A nanobody against ubiquitin-fold modifier-conjugating enzyme 1

The target was ubiquitin-fold modifier-conjugating enzyme 1 from a teleost fish. The site was a helical face with an adjoining strand, offering both hydrophobic and charged side chains. Every structure and binding effect described here was computed, not measured.

The target sequence was: MADDATRKAVSDIPLLKTNSGPRDKELWVQRLREEYLALIKYVENNKVADNDWFRLESNKEGTRWFGKCWYIHDLMKYEFDVEFDIPVTYPTTAPEVAIPELDGKTAKMYRGGKICLTDHFKPLWARNVPKFGLAHLMALGLGPWLAVEIPDLISKGIVVHKEQQNN

The starting nanobody was: QVQLQESGGGLVQPGGSLRLSCAASGSISNVLEMGWYRQTPGNQRELVATITDDGTTEYADSLKGRFTISRENAENTVYLQMNSLKPEDTAIYYCKYFFLKRGTEFDLYWGQGTQVTVSS

Computed backbone of the complex, before any changes:
Amino acid sequence: MADDATRKAVSDIPLLKTNSGPRDKELWVQRLREEYLALIKYVENNKVADNDWFRLESNKEGTRWFGKCWYIHDLMKYEFDVEFDIPVTYPTTAPEVAIPELDGKTAKMYRGGKICLTDHFKPLWARNVPKFGLAHLMALGLGPWLAVEIPDLISKGIVVHKEQQNN
Amino acid sequence: QVQLQESGGGLVQPGGSLRLSCAASGSISNVLEMGWYRQTPGNQRELVATITDDGTTEYADSLKGRFTISRENAENTVYLQMNSLKPEDTAIYYCKYFFLKRGTEFDLYWGQGTQVTVSS
Repeated sequence: MADDATRKAVSDIPLLKTNSGPRDKELWVQRLREEYLALIKYVENNKVADNDWFRLESNKEGTRWFGKCWYIHDLMKYEFDVEFDIPVTYPTTAPEVAIPELDGKTAKMYRGGKICLTDHFKPLWARNVPKFGLAHLMALGLGPWLAVEIPDLISKGIVVHKEQQNN
Repeated sequence: QVQLQESGGGLVQPGGSLRLSCAASGSISNVLEMGWYRQTPGNQRELVATITDDGTTEYADSLKGRFTISRENAENTVYLQMNSLKPEDTAIYYCKYFFLKRGTEFDLYWGQGTQVTVSS
């Protein structure tokens, strides 16, 4: 059972029902529908809260995901490309989110720009299989990671707002 | 752009019935979800019912059994059948359409609202 802080962070995200990975044919189609509905509801709620911070899309099979995320710091909006693949053991195994343009620029990242989440994430995810999905990955994984890391990278001059860059 | 127009509201006696409808202007596709919400003065809009393109419905718990949502996909029209109406159902009823674009991109449109008044 999730603690109170976790419950509040994801309270507006629909829980997933279908326990299916990408090789489960018809059940995977059903799981993908649940994933998109949960993501869209989360994005809708973020827009209402004036915190519209990501968009995602996938290939036709739903196995390769990509999109953009945004972080506002000192009234400037910073944009990053994000991507991840659905592991064959999904939803038991959470996807590894990558921000390729930041590869090698922070200690909180593995090779290829794959973000390094806190030690609490994997046990939390495992406790909530199959109820957690990609929207929960964004809300509990990528979102908090951005909030910790991006301000630091900006202060070090490693991340620079695109409109302020000379080309 | 897309505009939504509700109809079917009005004054009705307790125990009566009304059928609300909401239609979108223009030809549209990929409407993932249609819904009805209601609002009384001084309160936030509250969910009444939603229906997805596959026919899955959701209702506010207090309204289950009295209200029925349905949709006509060919005309992109959503309906709310309201039976056994009570004075506490008095509110402005809004429709909401949820358009899929690409991935998690979507458009959200609200109707102008239609007044339902349940009073003797």

Numbering is sequential along each chain and follows no antibody scheme. Replacements were always in the binder, and each candidate was compared with the current lead, the best design up to then.

The first candidate, Leu108→Ala, shortened a CDR3 side chain that lay against target Glu44. It was predicted to be advantageous and became the current lead. Alanine made no steady contact, while binder Phe98 gained packing on target Lys41. Removing a greasy group from beside a carboxylate may have helped.

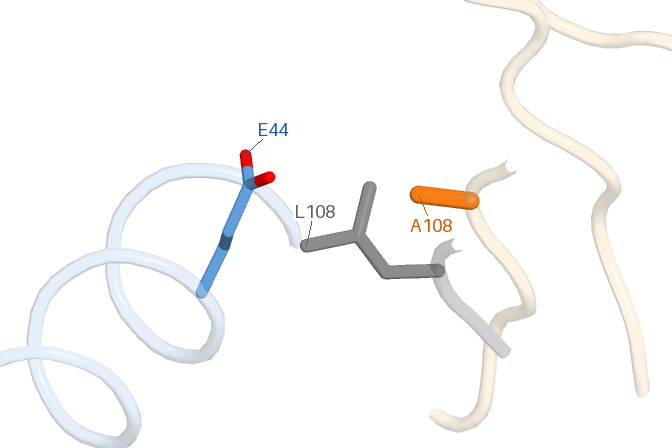
Leu108→Ala beside target Glu44, with the old side chain gray, the new one orange and target residues blue. In every panel, a dashed line is a polar contact in that particular model; only those that persist from model to model count as bonds in the text.

Thr104→Tyr altered a CDR3 residue that packed on target Leu39 and Leu56 and hydrogen-bonded to the Leu56 backbone, including through its own backbone. The replacement was predicted to be tolerated, but was not kept. The pose shifted, and tyrosine lay on target Asn59 and Lys60. New packing elsewhere may have offset the lost strand contacts.

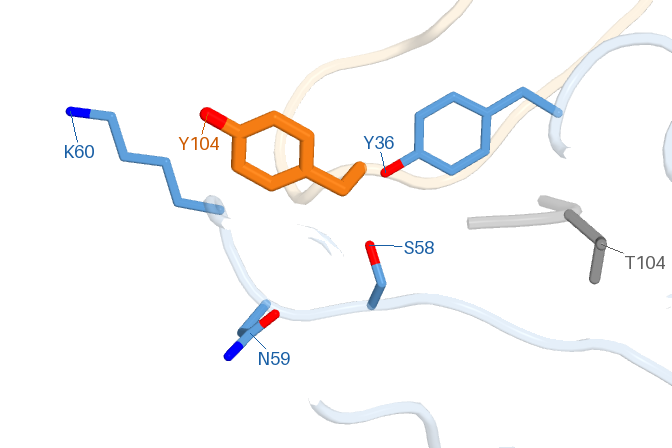
Thr104→Tyr with target Tyr36, Ser58, Asn59 and Lys60, the old binder laid onto the new pose.

Next came Phe106→Leu, where the CDR3 ring covered target Ile40, Val43 and Glu44. The prediction was severely damaging, and no reliable binding geometry emerged. Leucine probably lacked the breadth to cover this stretch of helix.

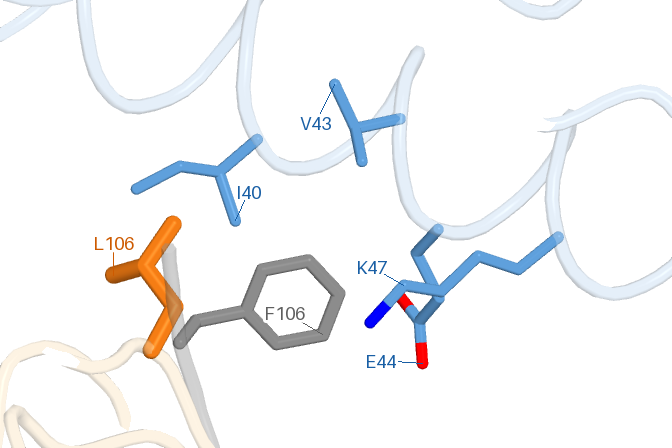
Phe106→Leu laid onto the earlier pose, with target Ile40, Val43, Glu44 and Lys47.

Phe98→Leu/Leu100→Val changed a CDR3 ring resting on target Ile40, Lys41 and Glu44, and a leucine that only grazed Ile40. The pair was predicted to be advantageous and became the current lead. Both new side chains packed on target Ile40, as did binder Leu32. Compact aliphatic groups may have fitted around it better, though neither replacement could be credited alone.

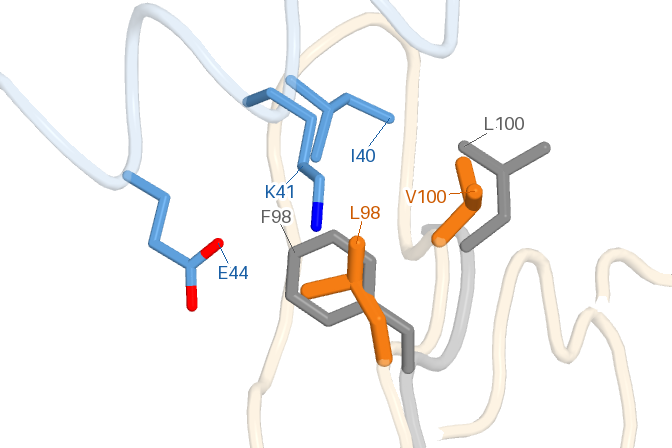
Phe98→Leu/Leu100→Val with target Ile40, Lys41 and Glu44.

In Leu32→Val/Lys96→Tyr, the CDR1 leucine had packed on target Leu37 and Ile40, and the CDR3 lysine had formed a salt bridge with target Glu44, close to the like-charged Lys41. Together they were predicted to be very damaging. Valine made no lasting contact, and tyrosine hydrogen-bonded to target Lys41 and Glu44. Lost packing, lost charge or both could have been responsible.

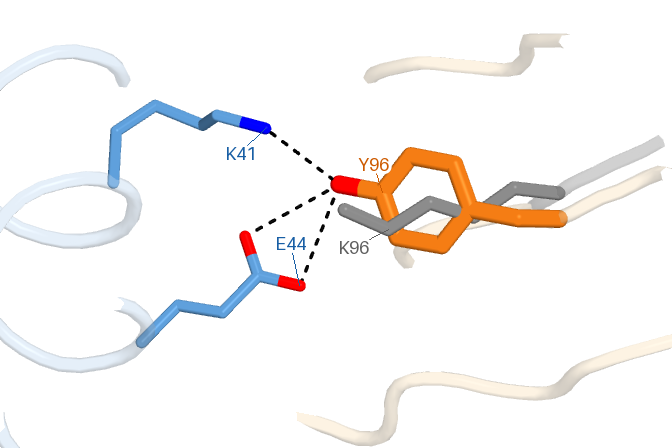
Lys96→Tyr with target Lys41 and Glu44.

Thr104→Tyr was then made in the current lead, where threonine still held target Leu39 and Leu56. This time it was predicted to be severely damaging. The pose shifted again, leaving tyrosine on target Lys60, and binder Leu32 and Val100 came off target Ile40. The shift may have cost more now that it undid that packing.

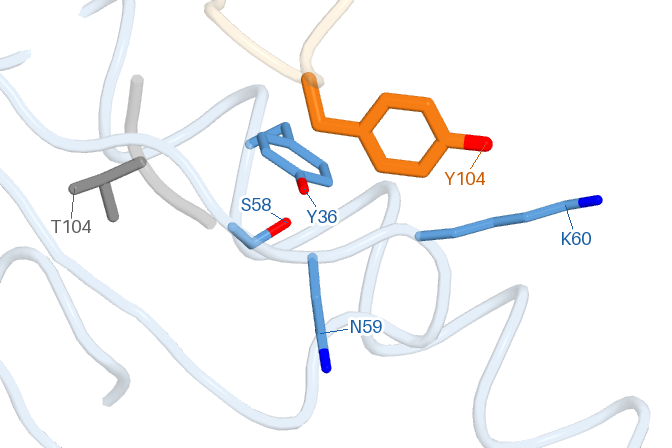
Thr104→Tyr with target Tyr36, Ser58, Asn59 and Lys60, the old binder laid onto the new pose.

Lys96→Arg/Glu105→Tyr replaced CDR3 residues that formed salt bridges with target Glu44 and Arg55, respectively. Predicted to be tolerated, the pair left the current lead in place. Arginine kept the bridge to Glu44, and tyrosine packed on target Arg55 and Glu57, perhaps compensating for the lost ion pair.

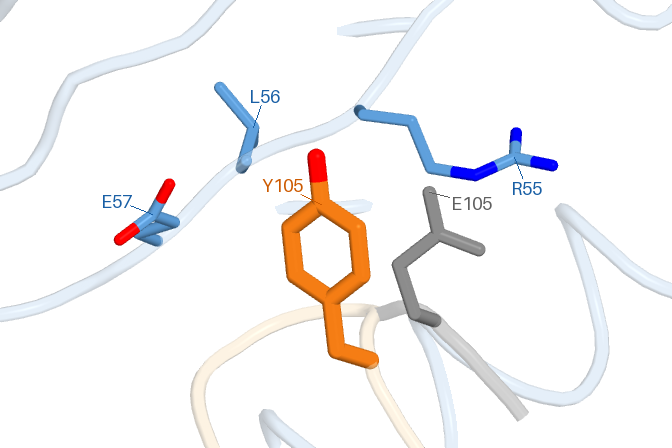
Glu105→Tyr with target Arg55, Leu56 and Glu57.

Leu32→Met/Leu98→Phe exchanged leucines that both touched target Ile40, the first also touching Leu37. The predicted effect was damaging. Methionine kept only Leu37, while phenylalanine again spread over target Ile40, Lys41 and Glu44. A poorer fit around Ile40 was plausible, but the two effects could not be separated.

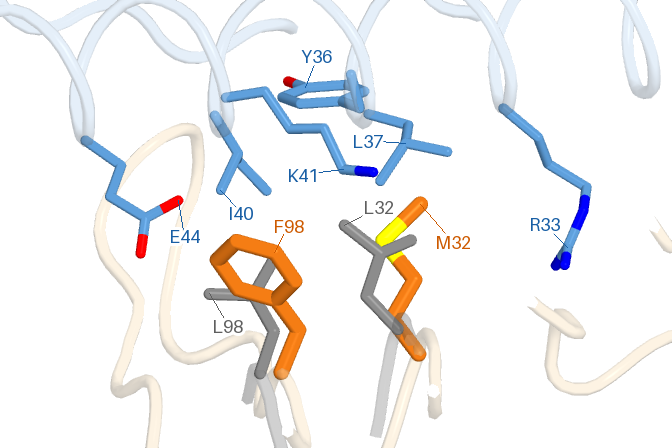
Leu32→Met/Leu98→Phe with target Arg33, Tyr36, Leu37, Ile40, Lys41 and Glu44.

Thr104→Gly removed the side chain lying against target Leu39 and Leu56. It was predicted to be highly damaging, and the binder could not be placed with confidence. Glycine can still make backbone hydrogen bonds, so the threonine side chain probably helped to seat the loop on the strand.

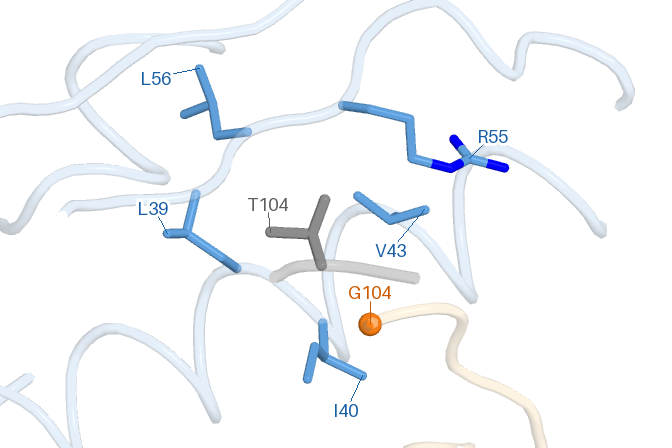
Thr104→Gly laid onto the earlier pose, with target Leu39, Ile40, Val43, Arg55 and Leu56.

Arg102→His/Gly103→Val altered a CDR3 arginine salt-bridged to target Glu57 and a glycine that brushed target Tyr36, Ile40, Leu56 and Glu57. This candidate was predicted to be damaging. Histidine touched Glu57 without the bridge, and valine packed on target Tyr36, Leu56, Glu57 and Trp65. Binder Thr104 lost its backbone pairing and Glu105 its salt bridge, suggesting that the loop had been nudged off the strand.

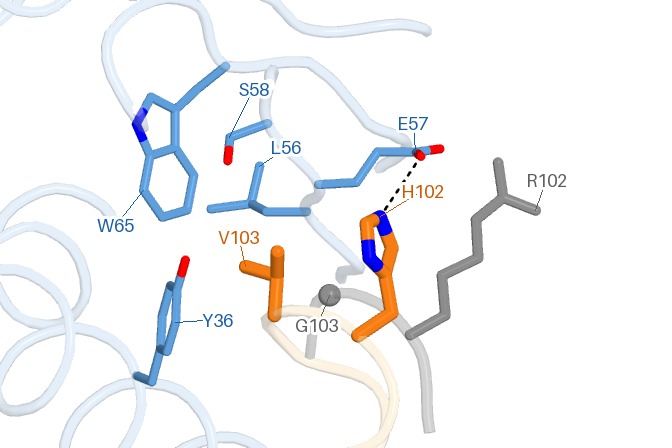
Arg102→His/Gly103→Val with target Tyr36, Leu56, Glu57, Ser58 and Trp65.

Lys96→Asp reversed the charge that paired with target Glu44 near Lys41. The prediction was strongly damaging. Aspartate sat close to Glu44, presumably turning attraction into repulsion. Together with the arginine and tyrosine candidates, this pointed to a preference for positive charge here.

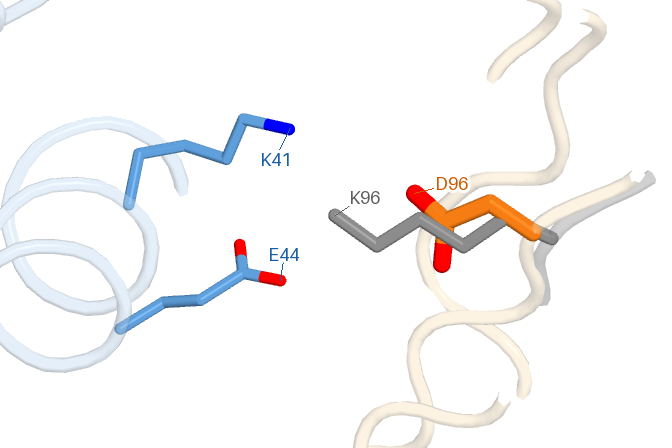
Lys96→Asp with target Lys41 and Glu44.

Gly103→Asn added a polar side chain where glycine had skimmed target Tyr36, Ile40 and the strand. It was predicted to be very damaging. Asparagine hydrogen-bonded to target Tyr36 and the Ser58 backbone and packed on Glu57, but binder Arg102 lost its salt bridge. The loop may have needed glycine's small size or backbone freedom.

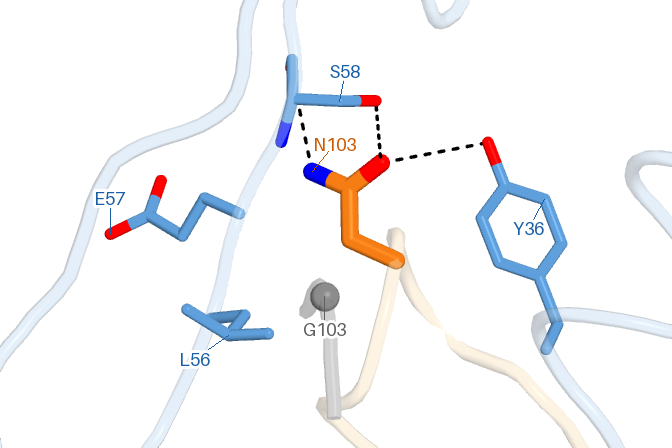
Gly103→Asn with target Tyr36, Leu56, Glu57 and Ser58.

Thr104→Ala/Ala108→Leu trimmed the residue on target Leu39 and Leu56 and restored leucine where alanine scarcely reached target Glu44. The combination was predicted to be severely damaging and gave no dependable pose. Both may have contributed, since losing the threonine side chain and having leucine at 108 had each been unfavorable before.

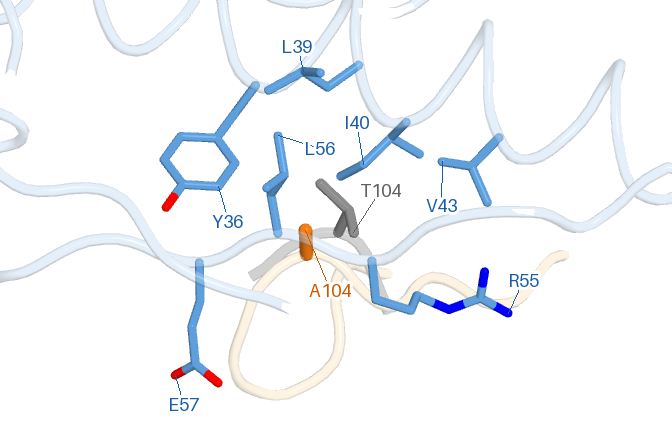
Thr104→Ala laid onto the earlier pose, with target Tyr36, Leu39, Ile40, Val43, Arg55, Leu56 and Glu57.

In CDR2, Thr52→Gly/Asp54→Glu changed a threonine in faint contact with target Leu37 and an aspartate that packed and ion-paired with target Arg33. These replacements were predicted to be tolerated and were not carried forward. Glycine made no steady contact and glutamate preserved both interactions with Arg33, so the interface apparently changed little.

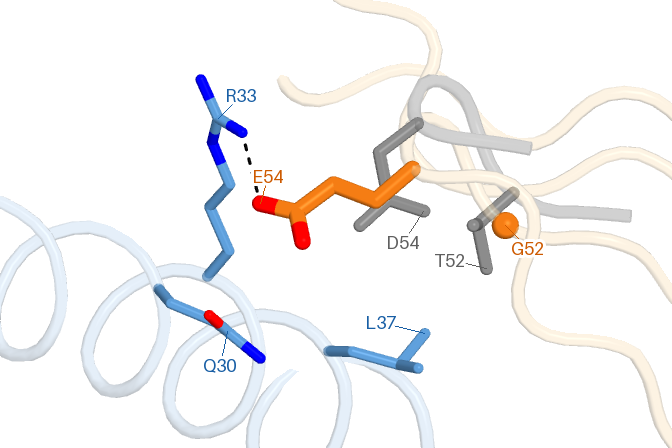
Thr52→Gly/Asp54→Glu with target Gln30, Arg33 and Leu37.

Gly103→Leu put a hydrophobic group at the glycine's light contact with target Tyr36, Ile40 and the strand. A strongly damaging effect was predicted. Leucine packed on target Tyr36, Leu56, Glu57 and Ser58, while binder Glu105 lost its bridge to target Arg55. As with valine and asparagine, added bulk seemed to disturb the neighbors' hold on the strand.

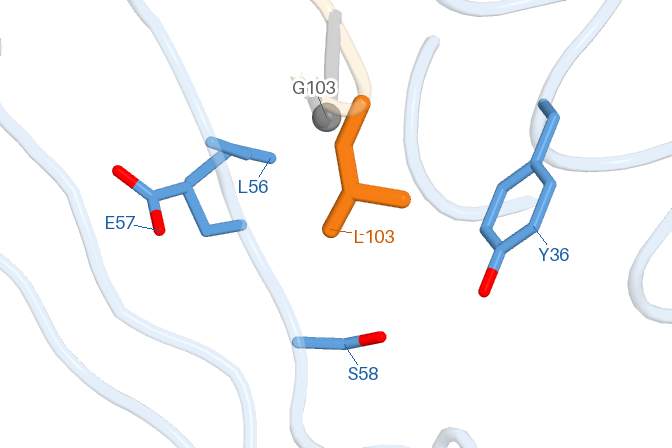
Gly103→Leu with target Tyr36, Leu56, Glu57 and Ser58.

Thr104→Arg introduced a long, charged side chain where threonine met target Leu39 and Leu56. It was predicted to be highly damaging, with no trustworthy pose. Arginine was probably too large and too polar for this spot.

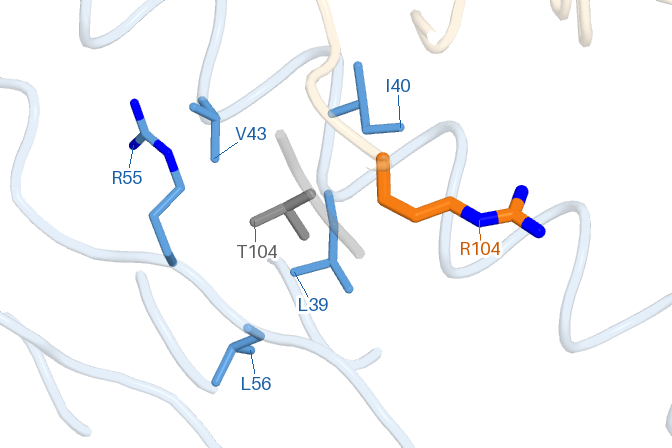
Thr104→Arg laid onto the earlier pose, with target Leu39, Ile40, Val43, Arg55 and Leu56.

Asp54→Leu replaced the CDR2 acid that packed and ion-paired with target Arg33. The replacement was predicted to be advantageous, and this candidate became the current lead. Leucine packed on target Gln30 and Arg33, and binder Glu33 gained contact with target Leu37. Because binder Asp53 still paired with the arginine, covering the nonpolar stems of those side chains may have been worth more than another acid.

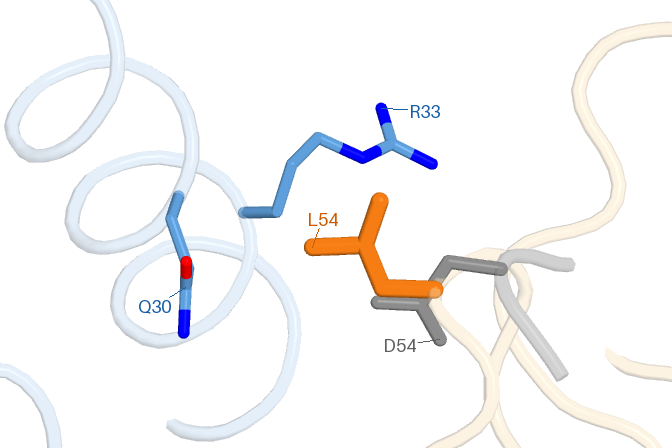
Asp54→Leu with target Gln30 and Arg33.

Thr104→Tyr/Glu105→Ser changed the threonine on target Leu39 and Leu56 and the glutamate resting on target Arg55. The pair was predicted to be severely damaging, and no convincing pose was found. Tyrosine alone had already displaced the binder, so it may have been enough, and serine's share remained unknown.

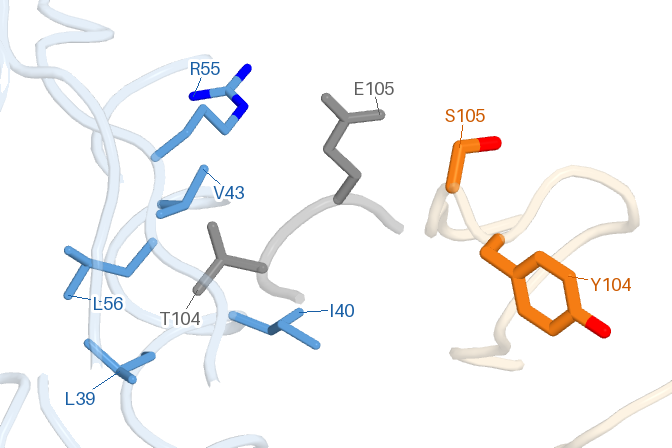
Thr104→Tyr/Glu105→Ser laid onto the earlier pose, with target Leu39, Ile40, Val43, Arg55 and Leu56.

The best design overall carried Asp54→Leu/Phe98→Leu/Leu100→Val/Leu108→Ala. It was predicted to be far better than the start, with moderate confidence in its interface.

Its sequence was: QVQLQESGGGLVQPGGSLRLSCAASGSISNVLEMGWYRQTPGNQRELVATITDLGTTEYADSLKGRFTISRENAENTVYLQMNSLKPEDTAIYYCKYLFVKRGTEFDAYWGQGTQVTVSS

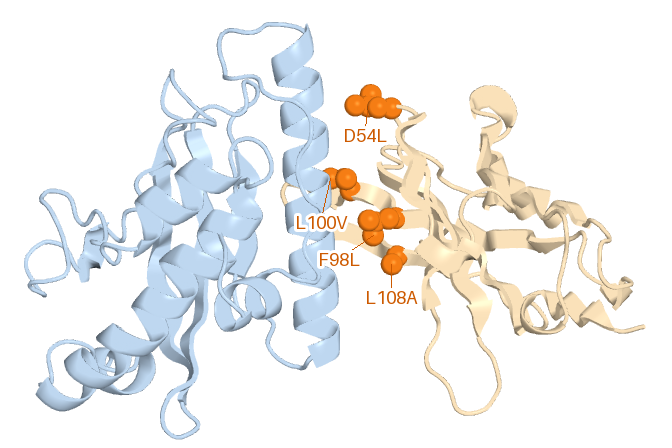
The whole final complex, with the target pale blue, the binder pale orange and side chains that differ from the start as orange spheres.

On the target's helix, the predictions favored compact hydrophobic packing, with binder Leu98 and Val100 on target Ile40, binder Leu32 on target Leu37, and the broad ring of binder Phe106 across target Ile40, Val43 and Glu44. They favored a positive side chain at binder position 96 facing target Glu44, alanine over leucine at 108, and leucine at 54 against target Gln30 and Arg33. Binder Glu33 and Asp53 paired with target Lys41 and Arg33, respectively, but were never varied.

On the strand, the predictions favored binder Thr104, packed on target Leu39 and Leu56 and bonded to the Leu56 backbone, with glycine at 103. Binder Arg102 on target Glu57 and Glu105 on target Arg55 completed this edge, though neither was tested alone. The changes to avoid were a side chain at binder position 103, a larger or smaller residue at 104, leucine at 106 and an acid at 96, and new contacts were seldom worth unsettling the loop's hold on the strand.